# Designing a minibinder against bacterial NADH dehydrogenase

Target, bacterial NADH dehydrogenase: MEVEVEFIDEMINGYNRDKRAIVSMLQDIQDKYYYLPEDTLAYLSSAMEVPISLLYGFATFYRTFSLQPRGKHPISVCMGTACHVRGAGRIIEKIEREIDIKLGETSDDLLYSLDEVHCLGCCGLAPVVTVGDDLYGKITVTKIPGILKKYKTSKEEPVSQID

Starting binder: NPREEREREVSIFIEIMEGTADNAFRNGSLEMLRAILRFFRRYMRENPVKKDERRGRRAVRRFKRMIRELENQ

Here is the predicted structure of the unmutated complex.
């Protein structure tokens, strides 16, 4: 990912270049990109004269920050006891094949992320998958392609399948 | 000079954490202040710099006072 220098410089100026606001700057970066890009942190470190080791320290300490790219549509699969018994593992495997990622990863087009959760409190709906704010209960392997298809048409990506 | 570089890093850390604590206190965020105190103590223990020991202790007392004030509201 290339550094959007104009955005970062405007952000820094908005905080009057104050080192005391560095955590707030990290929050603004997280809010814009949904993670903290390595090249952007390097630029911020140089521009603010704050050691990169401190920026990584803040990034790893606060749970609201992530150093890994996240997808526009995060997929969570419940791996609680009820969902596990009803085949959540096979649901995960199907999703991995459909979007060509592994559990814990983000797709190359940054459209999806795949994670597991241990309990969603929806045992009567097992197996459960969420995509963003959308919840899908009693999901089957055969329904996965149709569900994922709903999210492929992003208004920001006119030709997303050409790589 | 590695010693001077370490001293600058610790000084910058203290400055940033005090500013972050001021913001958390102003926003009434007790959980954030508690996290700041825990992180600050760990960092200072792992990165001792003699000239900042008094400043570090002062910052800890200030964070604890902020926490007590929010707990008493």
């Amino acid at each position: 990912m290339e550094v959007e220098v104009e955005f970062i410089d405007e952000m820094i100026n908005g905080y009057n270049r104050d080192k005391r606001a560095i955590v707030s700057m990290l929050q603004d970066i997280q809010d814009k990109y949904y993670y903290l890009p390595e090249d952007t942190l390097a630029y911020l470190s140089s521009a603010m004269e704050v050691p990169i080791s401190l920026l990584y320290g803040f990034a790893t300490f606060y749970r609201t920050f992530s150093l890994q790219p996240r997808g526009k549509h995060p997929i969570s699969v419940c791996m609680g006891t009820a969902c596990h018994v009803r085949g959540a593992g096979r649901i995960i495997e199907k999703i991995e094949r459909e979007i060509d990622i592994k559990l814990g990863e983000t797709s190359d087009d940054l459209l999806y992320s795949l994670d597991e959760v241990h309990c969603l409190g929806c045992c009567g709906l097992a197996p459960v998958v969420t995509v963003g704010d959308d919840l899908y209960g009693k999901i089957t392997v055969t329904k996965i392609p149709g569900i994922l298809k709903k999210y492929k048409t992003s208004k920001e990506e006119p030709v997303s399948q050409i790589d | 000079n590695p010693r001077e570089e370490r001293e600058r890093e610790v000084s910058i850390f203290i400055e940033i954490m005090e500013g972050t604590a001021d913001n958390a206190f102003r926003n009434g965020s007790l959980e954030m202040l508690r996290a700041i105190l825990r992180f600050f103590r760990r960092y200072m223990r792992e990165n001792p710099v003699k000239k900042d020991e008094r400043r570090g202790r002062r910052a800890v007392r200030r964070f604890k006072r902020m926490i007590r004030e929010l707990e008493n509201q």

All structures and effects on binding described here come from computation, and none has been measured.

## The contact faces of helices 1 and 2

Round 1. What happens with valine in place of Thr20, on the binder's first helix?

Prediction: The modelled interface deteriorates, so the starting binder remains the parent sequence, on which the next substitution is made. Threonine and valine are similar in shape, and both rest against the target's Val23. The threonine hydroxyl may suit this spot better than a methyl group, but the contacts do not show why.

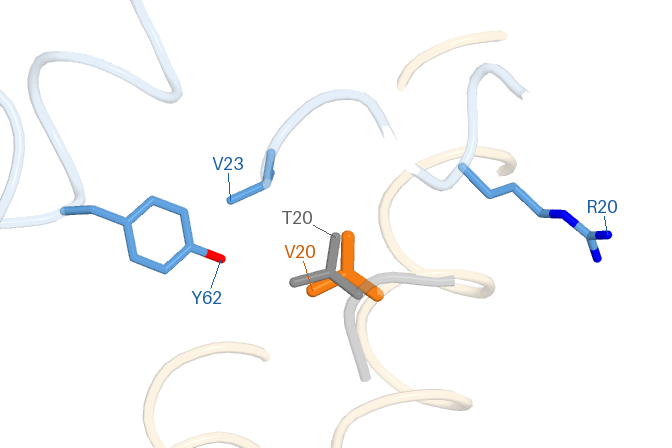
Valine (orange) in place of the binder's Thr20 (gray), with target residues Arg20, Val23 and Tyr62 in blue. In every panel, a dashed line is a polar contact in that particular model; the text follows the consensus of the predictions, so the two can differ.

Round 2. How does the binder fare with tryptophan in place of Tyr43, on helix 2?

Prediction: It fares about the same, and Tyr43 stays. Either aromatic side chain lies against the target's Leu54, and the larger ring system finds no additional partner.

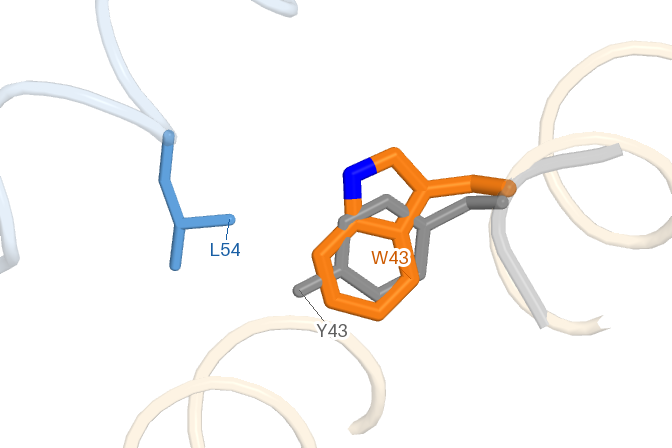
Tryptophan in place of the binder's Tyr43, beside target Leu54.

Round 3. What is the effect of glutamate in place of Ile16, on helix 1?

Prediction: The modelled interface deteriorates sharply, and the substitution is dropped. Ile16 nestles among the target's Ile22, Val50 and Phe58, whereas the glutamate variant cannot be placed on the target with any certainty. A likely reason is the cost of stripping water from a charged group to bury it among hydrophobic side chains.

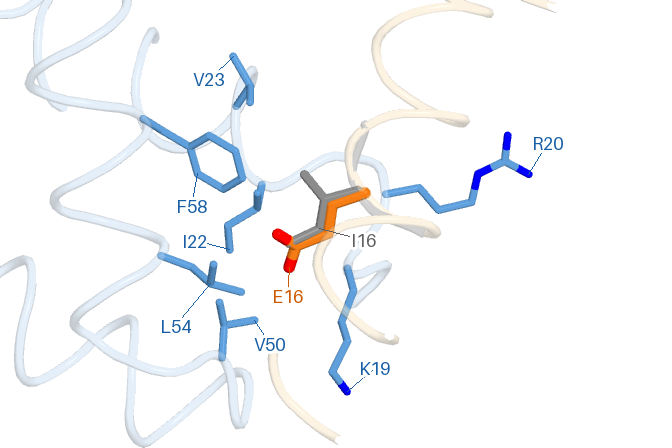
Glutamate in place of the binder's Ile16, overlaid on the earlier pose, with target residues including Ile22, Val50 and Phe58.

Round 4. What follows from tyrosine in place of Phe39, on helix 2?

Prediction: The modelled interface improves, and Tyr39 joins the parent sequence. Phenylalanine meets the target's Phe58 and Phe61. Tyrosine keeps both aromatic partners, adds contact with the target's Gly57 and forms a hydrogen bond to that residue's backbone. The gain plausibly comes from reaching a polar backbone group without giving up the ring packing.

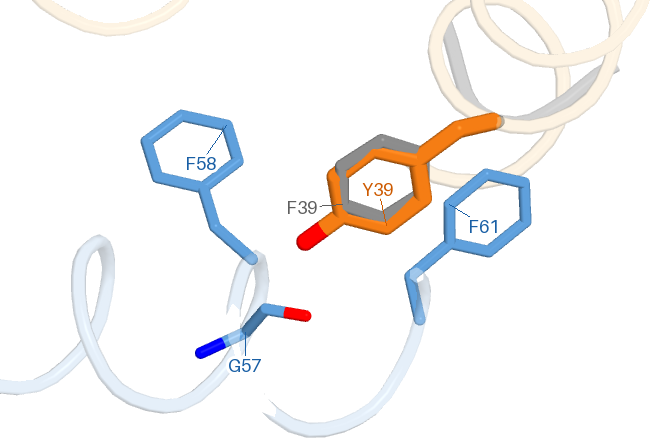
Tyrosine in place of the binder's Phe39, with target Gly57, Phe58 and Phe61.

Round 5. One helical turn away, what does tyrosine do in place of Ala35?

Prediction: With this substitution the modelled interface deteriorates, so alanine is retained. Ala35 only grazes the target's Phe61 and Tyr62, while tyrosine makes fuller contact with Phe61. The bulky ring may be awkward to fit beside the binder's Tyr39, though the contacts alone do not explain the loss.

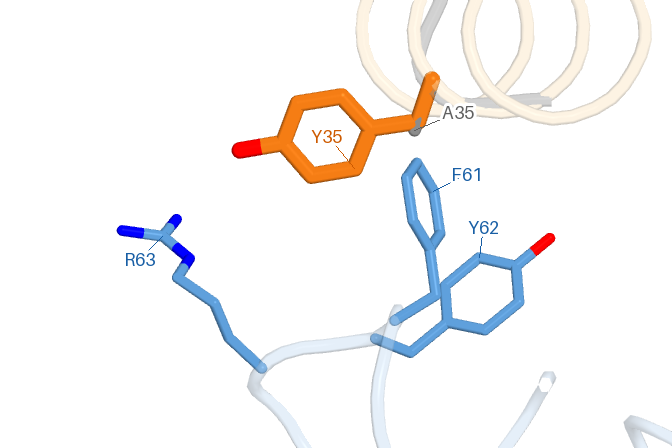
Tyrosine in place of the binder's Ala35, with target Phe61, Tyr62 and Arg63.

Round 6. With Tyr39 now present, how does valine fare in place of Thr20?

Prediction: The modelled interface deteriorates again, and Thr20 stays. Both residues touch the target's Val23, as before. The preference for threonine therefore holds with either phenylalanine or tyrosine at binder position 39.

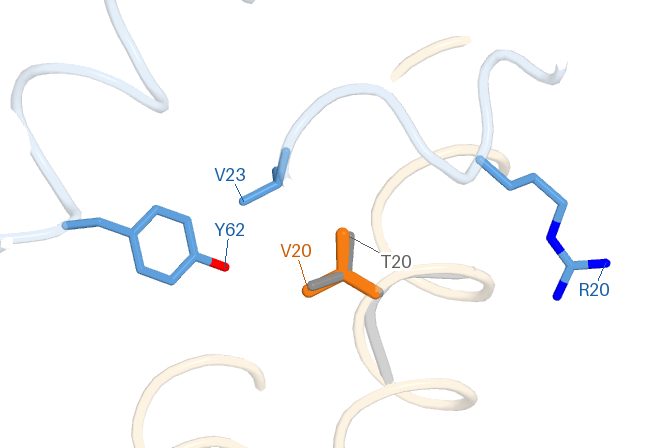
Valine in place of the binder's Thr20, with the old binder overlaid on the new pose near target Arg20, Val23 and Tyr62.

Round 7. What comes of tyrosine in place of Glu9, early in helix 1?

Prediction: The modelled interface is essentially unchanged, and the parent sequence keeps Glu9. Glutamate lies along the target's Pro51 and Leu54 and hydrogen-bonds to Ser53; tyrosine retains only the Pro51 contact. Perhaps a ring against proline makes up for what is lost, or perhaps the hydrogen bond contributes little.

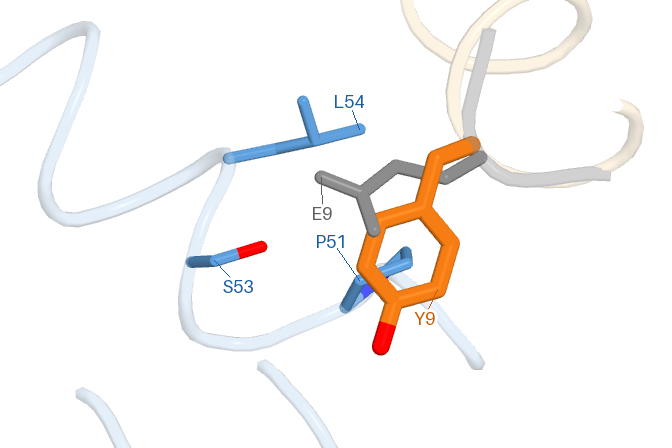
Tyrosine in place of the binder's Glu9, with target Pro51, Ser53 and Leu54.

Round 8. How does the interface respond to leucine in place of Tyr39, on helix 2?

Prediction: It deteriorates in the model, and Tyr39 is kept. Leucine still meets the target's Phe58 and Phe61 and also reaches Tyr62, while the binder's Arg42 gains contact with Phe61. However, both the packing against target Gly57 and the hydrogen bond to its backbone disappear. The new contacts apparently cannot replace what the ring and its hydroxyl provide.

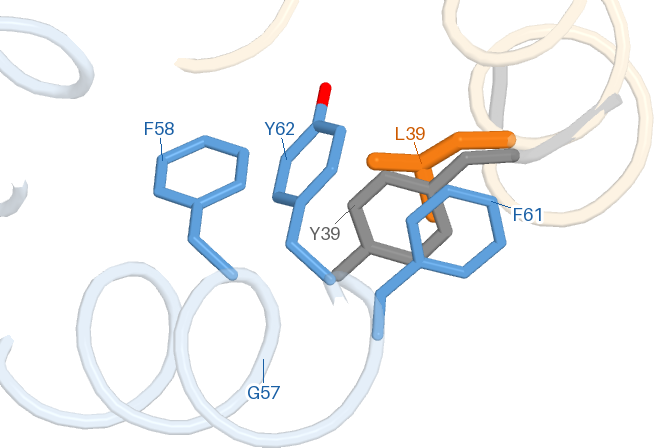
Leucine in place of the binder's Tyr39, with target Gly57, Phe58, Phe61 and Tyr62.

Round 9. What happens with isoleucine in place of Thr20, on helix 1?

Prediction: The modelled interface deteriorates, leaving the parent sequence as it is. Isoleucine touches the target's Val23 just as threonine and valine do. Both hydrophobic replacements share threonine's branching and lack its hydroxyl, which suggests that some polarity is useful here, even without an identified hydrogen bond to the target.

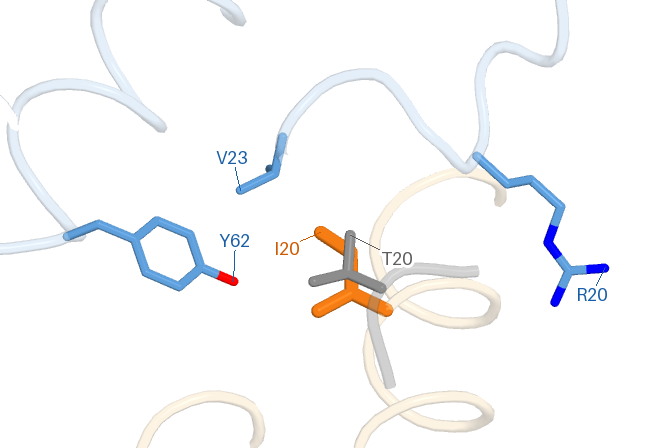
Isoleucine in place of the binder's Thr20, with target Arg20, Val23 and Tyr62.

Round 10. What does threonine do in place of Ile12, on the same helix?

Prediction: The result is a poorer modelled interface, so Ile12 remains. Isoleucine spans the target's Val50, Pro51 and Leu54, but threonine reaches only Leu54. The shorter, more polar side chain probably covers too little of this nonpolar patch.

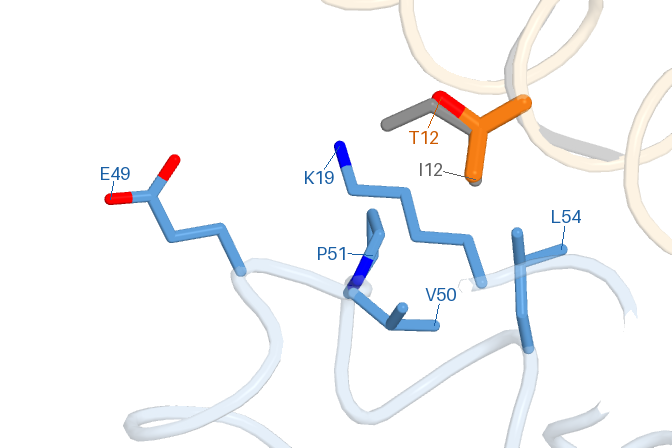
Threonine in place of the binder's Ile12, with target residues including Val50, Pro51 and Leu54.

Round 11. What is the effect of lysine in place of Tyr39, on helix 2?

Prediction: The modelled interface deteriorates, and tyrosine stays. Lysine keeps contact with the target's Phe61 but loses Phe58 and Gly57, including the backbone hydrogen bond. A flexible, charged chain seems a poor match for this aromatic surface, where tyrosine also outperforms phenylalanine and leucine.

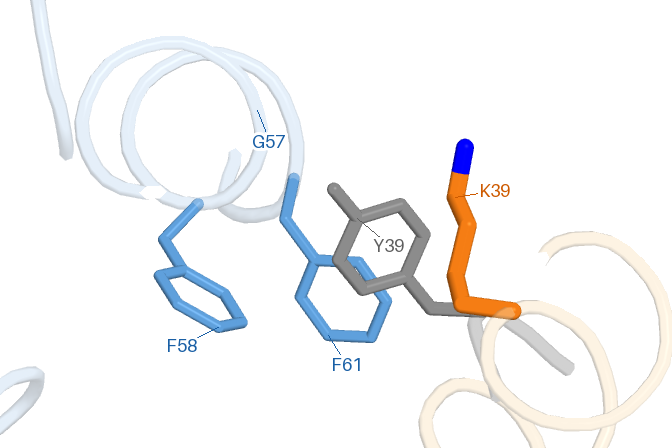
Lysine in place of the binder's Tyr39, with target Gly57, Phe58 and Phe61.

## Beside the target's Tyr62

Round 12. How does methionine fare in place of Ile36, on helix 2?

Prediction: Here the modelled interface deteriorates, and methionine is not carried forward. Both side chains merely brush the target's Tyr62, so the contacts offer no clear explanation.

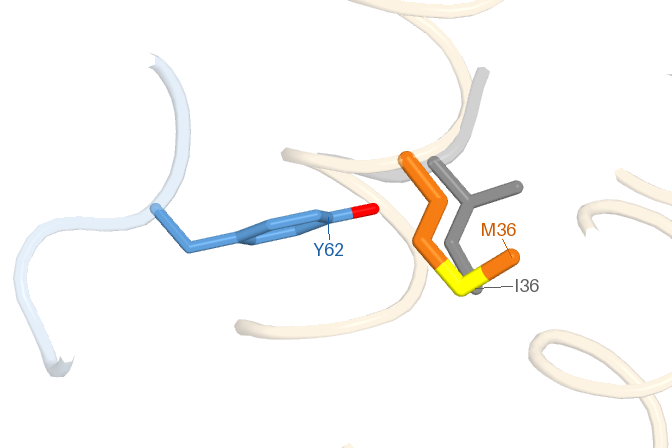
Methionine in place of the binder's Ile36, near target Tyr62.

Round 13. What comes of threonine in place of Ile36?

Prediction: The modelled interface improves, and the parent sequence now carries Thr36 along with Tyr39. Where isoleucine makes only glancing contact with the target's Tyr62, threonine forms a hydrogen bond to it. The binder's Ala35 also settles against Tyr62, and its Arg42 against target Phe61. A small polar residue may give the tyrosine a partner that neither isoleucine nor methionine supplies, while letting helix 2 fit more closely.

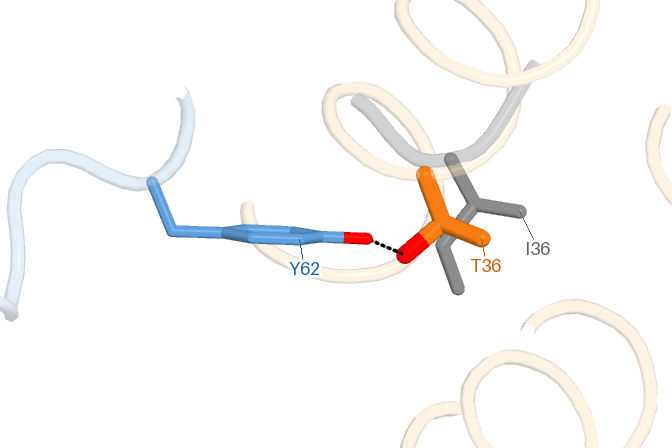
Threonine in place of the binder's Ile36, near target Tyr62.

## The rim of the interface and helix 3

Round 14. What follows from tryptophan in place of Gly19, on helix 1?

Prediction: The modelled interface holds about level, and Gly19 is retained. Glycine hardly reaches the target's Arg20, whereas tryptophan lies against both Arg20 and Ala21. Elsewhere, the binder's Ile12 and Ile16 lose contact with target Val50, and its Glu15 is no longer near the like-charged target Asp18. Added packing and reduced repulsion at the rim may be offset by the lost hydrophobic contacts.

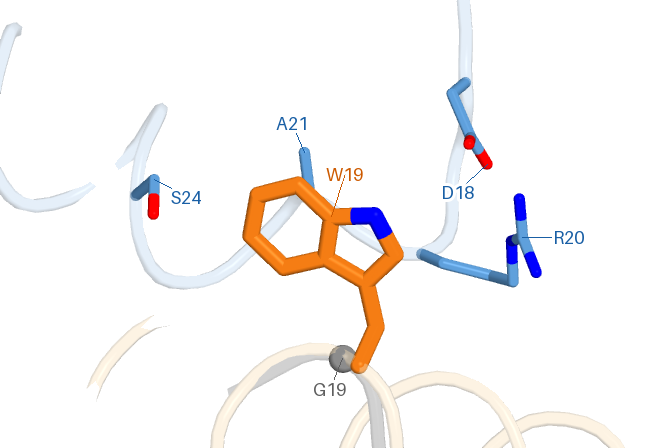
Tryptophan in place of the binder's Gly19, with target Asp18, Arg20, Ala21 and Ser24.

Round 15. What happens with asparagine in place of Asp52, on helix 3?

Prediction: Little changes in the modelled interface, and Asp52 stays. Neither residue makes consistent contact with the target, which probably explains why removing the charge matters so little.

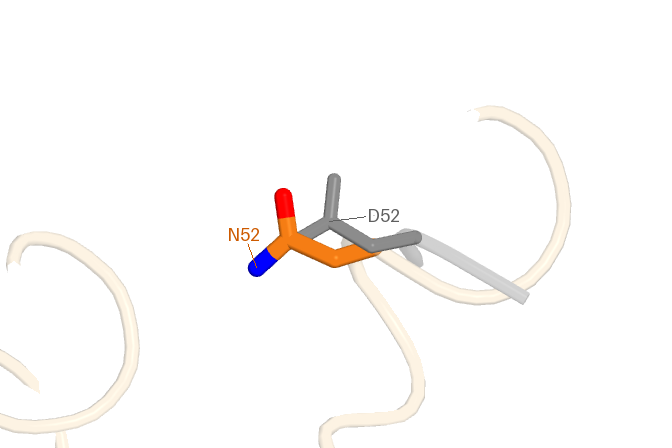
Asparagine in place of the binder's Asp52, with no target residue near enough to be drawn.

Round 16. What does phenylalanine do in place of Arg42, on helix 2?

Prediction: The modelled interface is much as before, so Arg42 is kept. Arginine leans on the target's Phe61, while phenylalanine finds no lasting partner. The binder's Arg62 also ceases to sit near the target's Arg20. Relief of that repulsion could balance the lost packing, or both interactions could be minor.

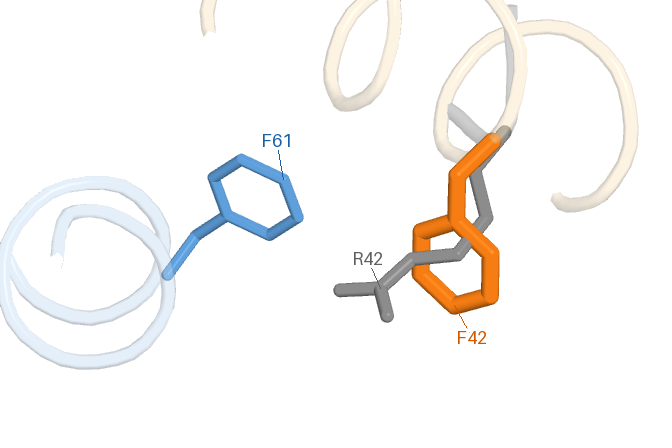
Phenylalanine in place of the binder's Arg42, with target Phe61.

## The interface as a whole

The best design is the parent sequence from round 13, with tyrosine in place of Phe39 and threonine in place of Ile36. Its modelled interface improves greatly over the start and is predicted with confidence.

Final binder: NPREEREREVSIFIEIMEGTADNAFRNGSLEMLRATLRYFRRYMRENPVKKDERRGRRAVRRFKRMIRELENQ

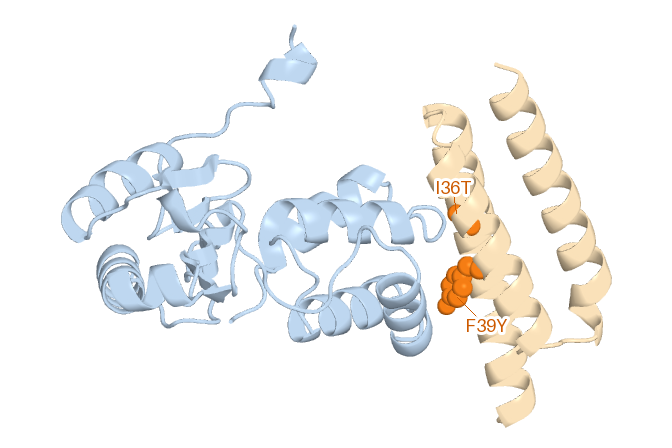
The final complex, with the target in pale blue, the binder in pale orange and the substituted Thr36 and Tyr39 side chains as orange spheres.

On helix 1, the predictions favor hydrophobic side chains over the target's Ile22, Val50, Pro51, Leu54 and Phe58. The binder's Ile16 and Ile12 help carry this surface, alongside the untested Phe13 and Met17. At its edge, binder position 20 does better with threonine than with valine or isoleucine.

On helix 2, they favor tyrosine at position 39, against the target's Gly57, Phe58 and Phe61, and a small hydrogen-bonding residue, threonine, at position 36 beside target Tyr62. Tyr39 keeps its packing in the final model but no longer shows the backbone hydrogen bond, so that bond may not be its whole advantage. Salt bridges link binder Asp22 to target Arg20 and binder Glu31 to target Arg63, though no round tests them.

The predictions argue against glutamate at binder position 16, threonine at 12, leucine or lysine at 39, a bulky ring at 35 and methionine at 36. New or larger aromatic rings at 9, 19, 42 and 43 bring no clear gain. Overall, they favor an intact hydrophobic center bordered by well-placed hydroxyl groups.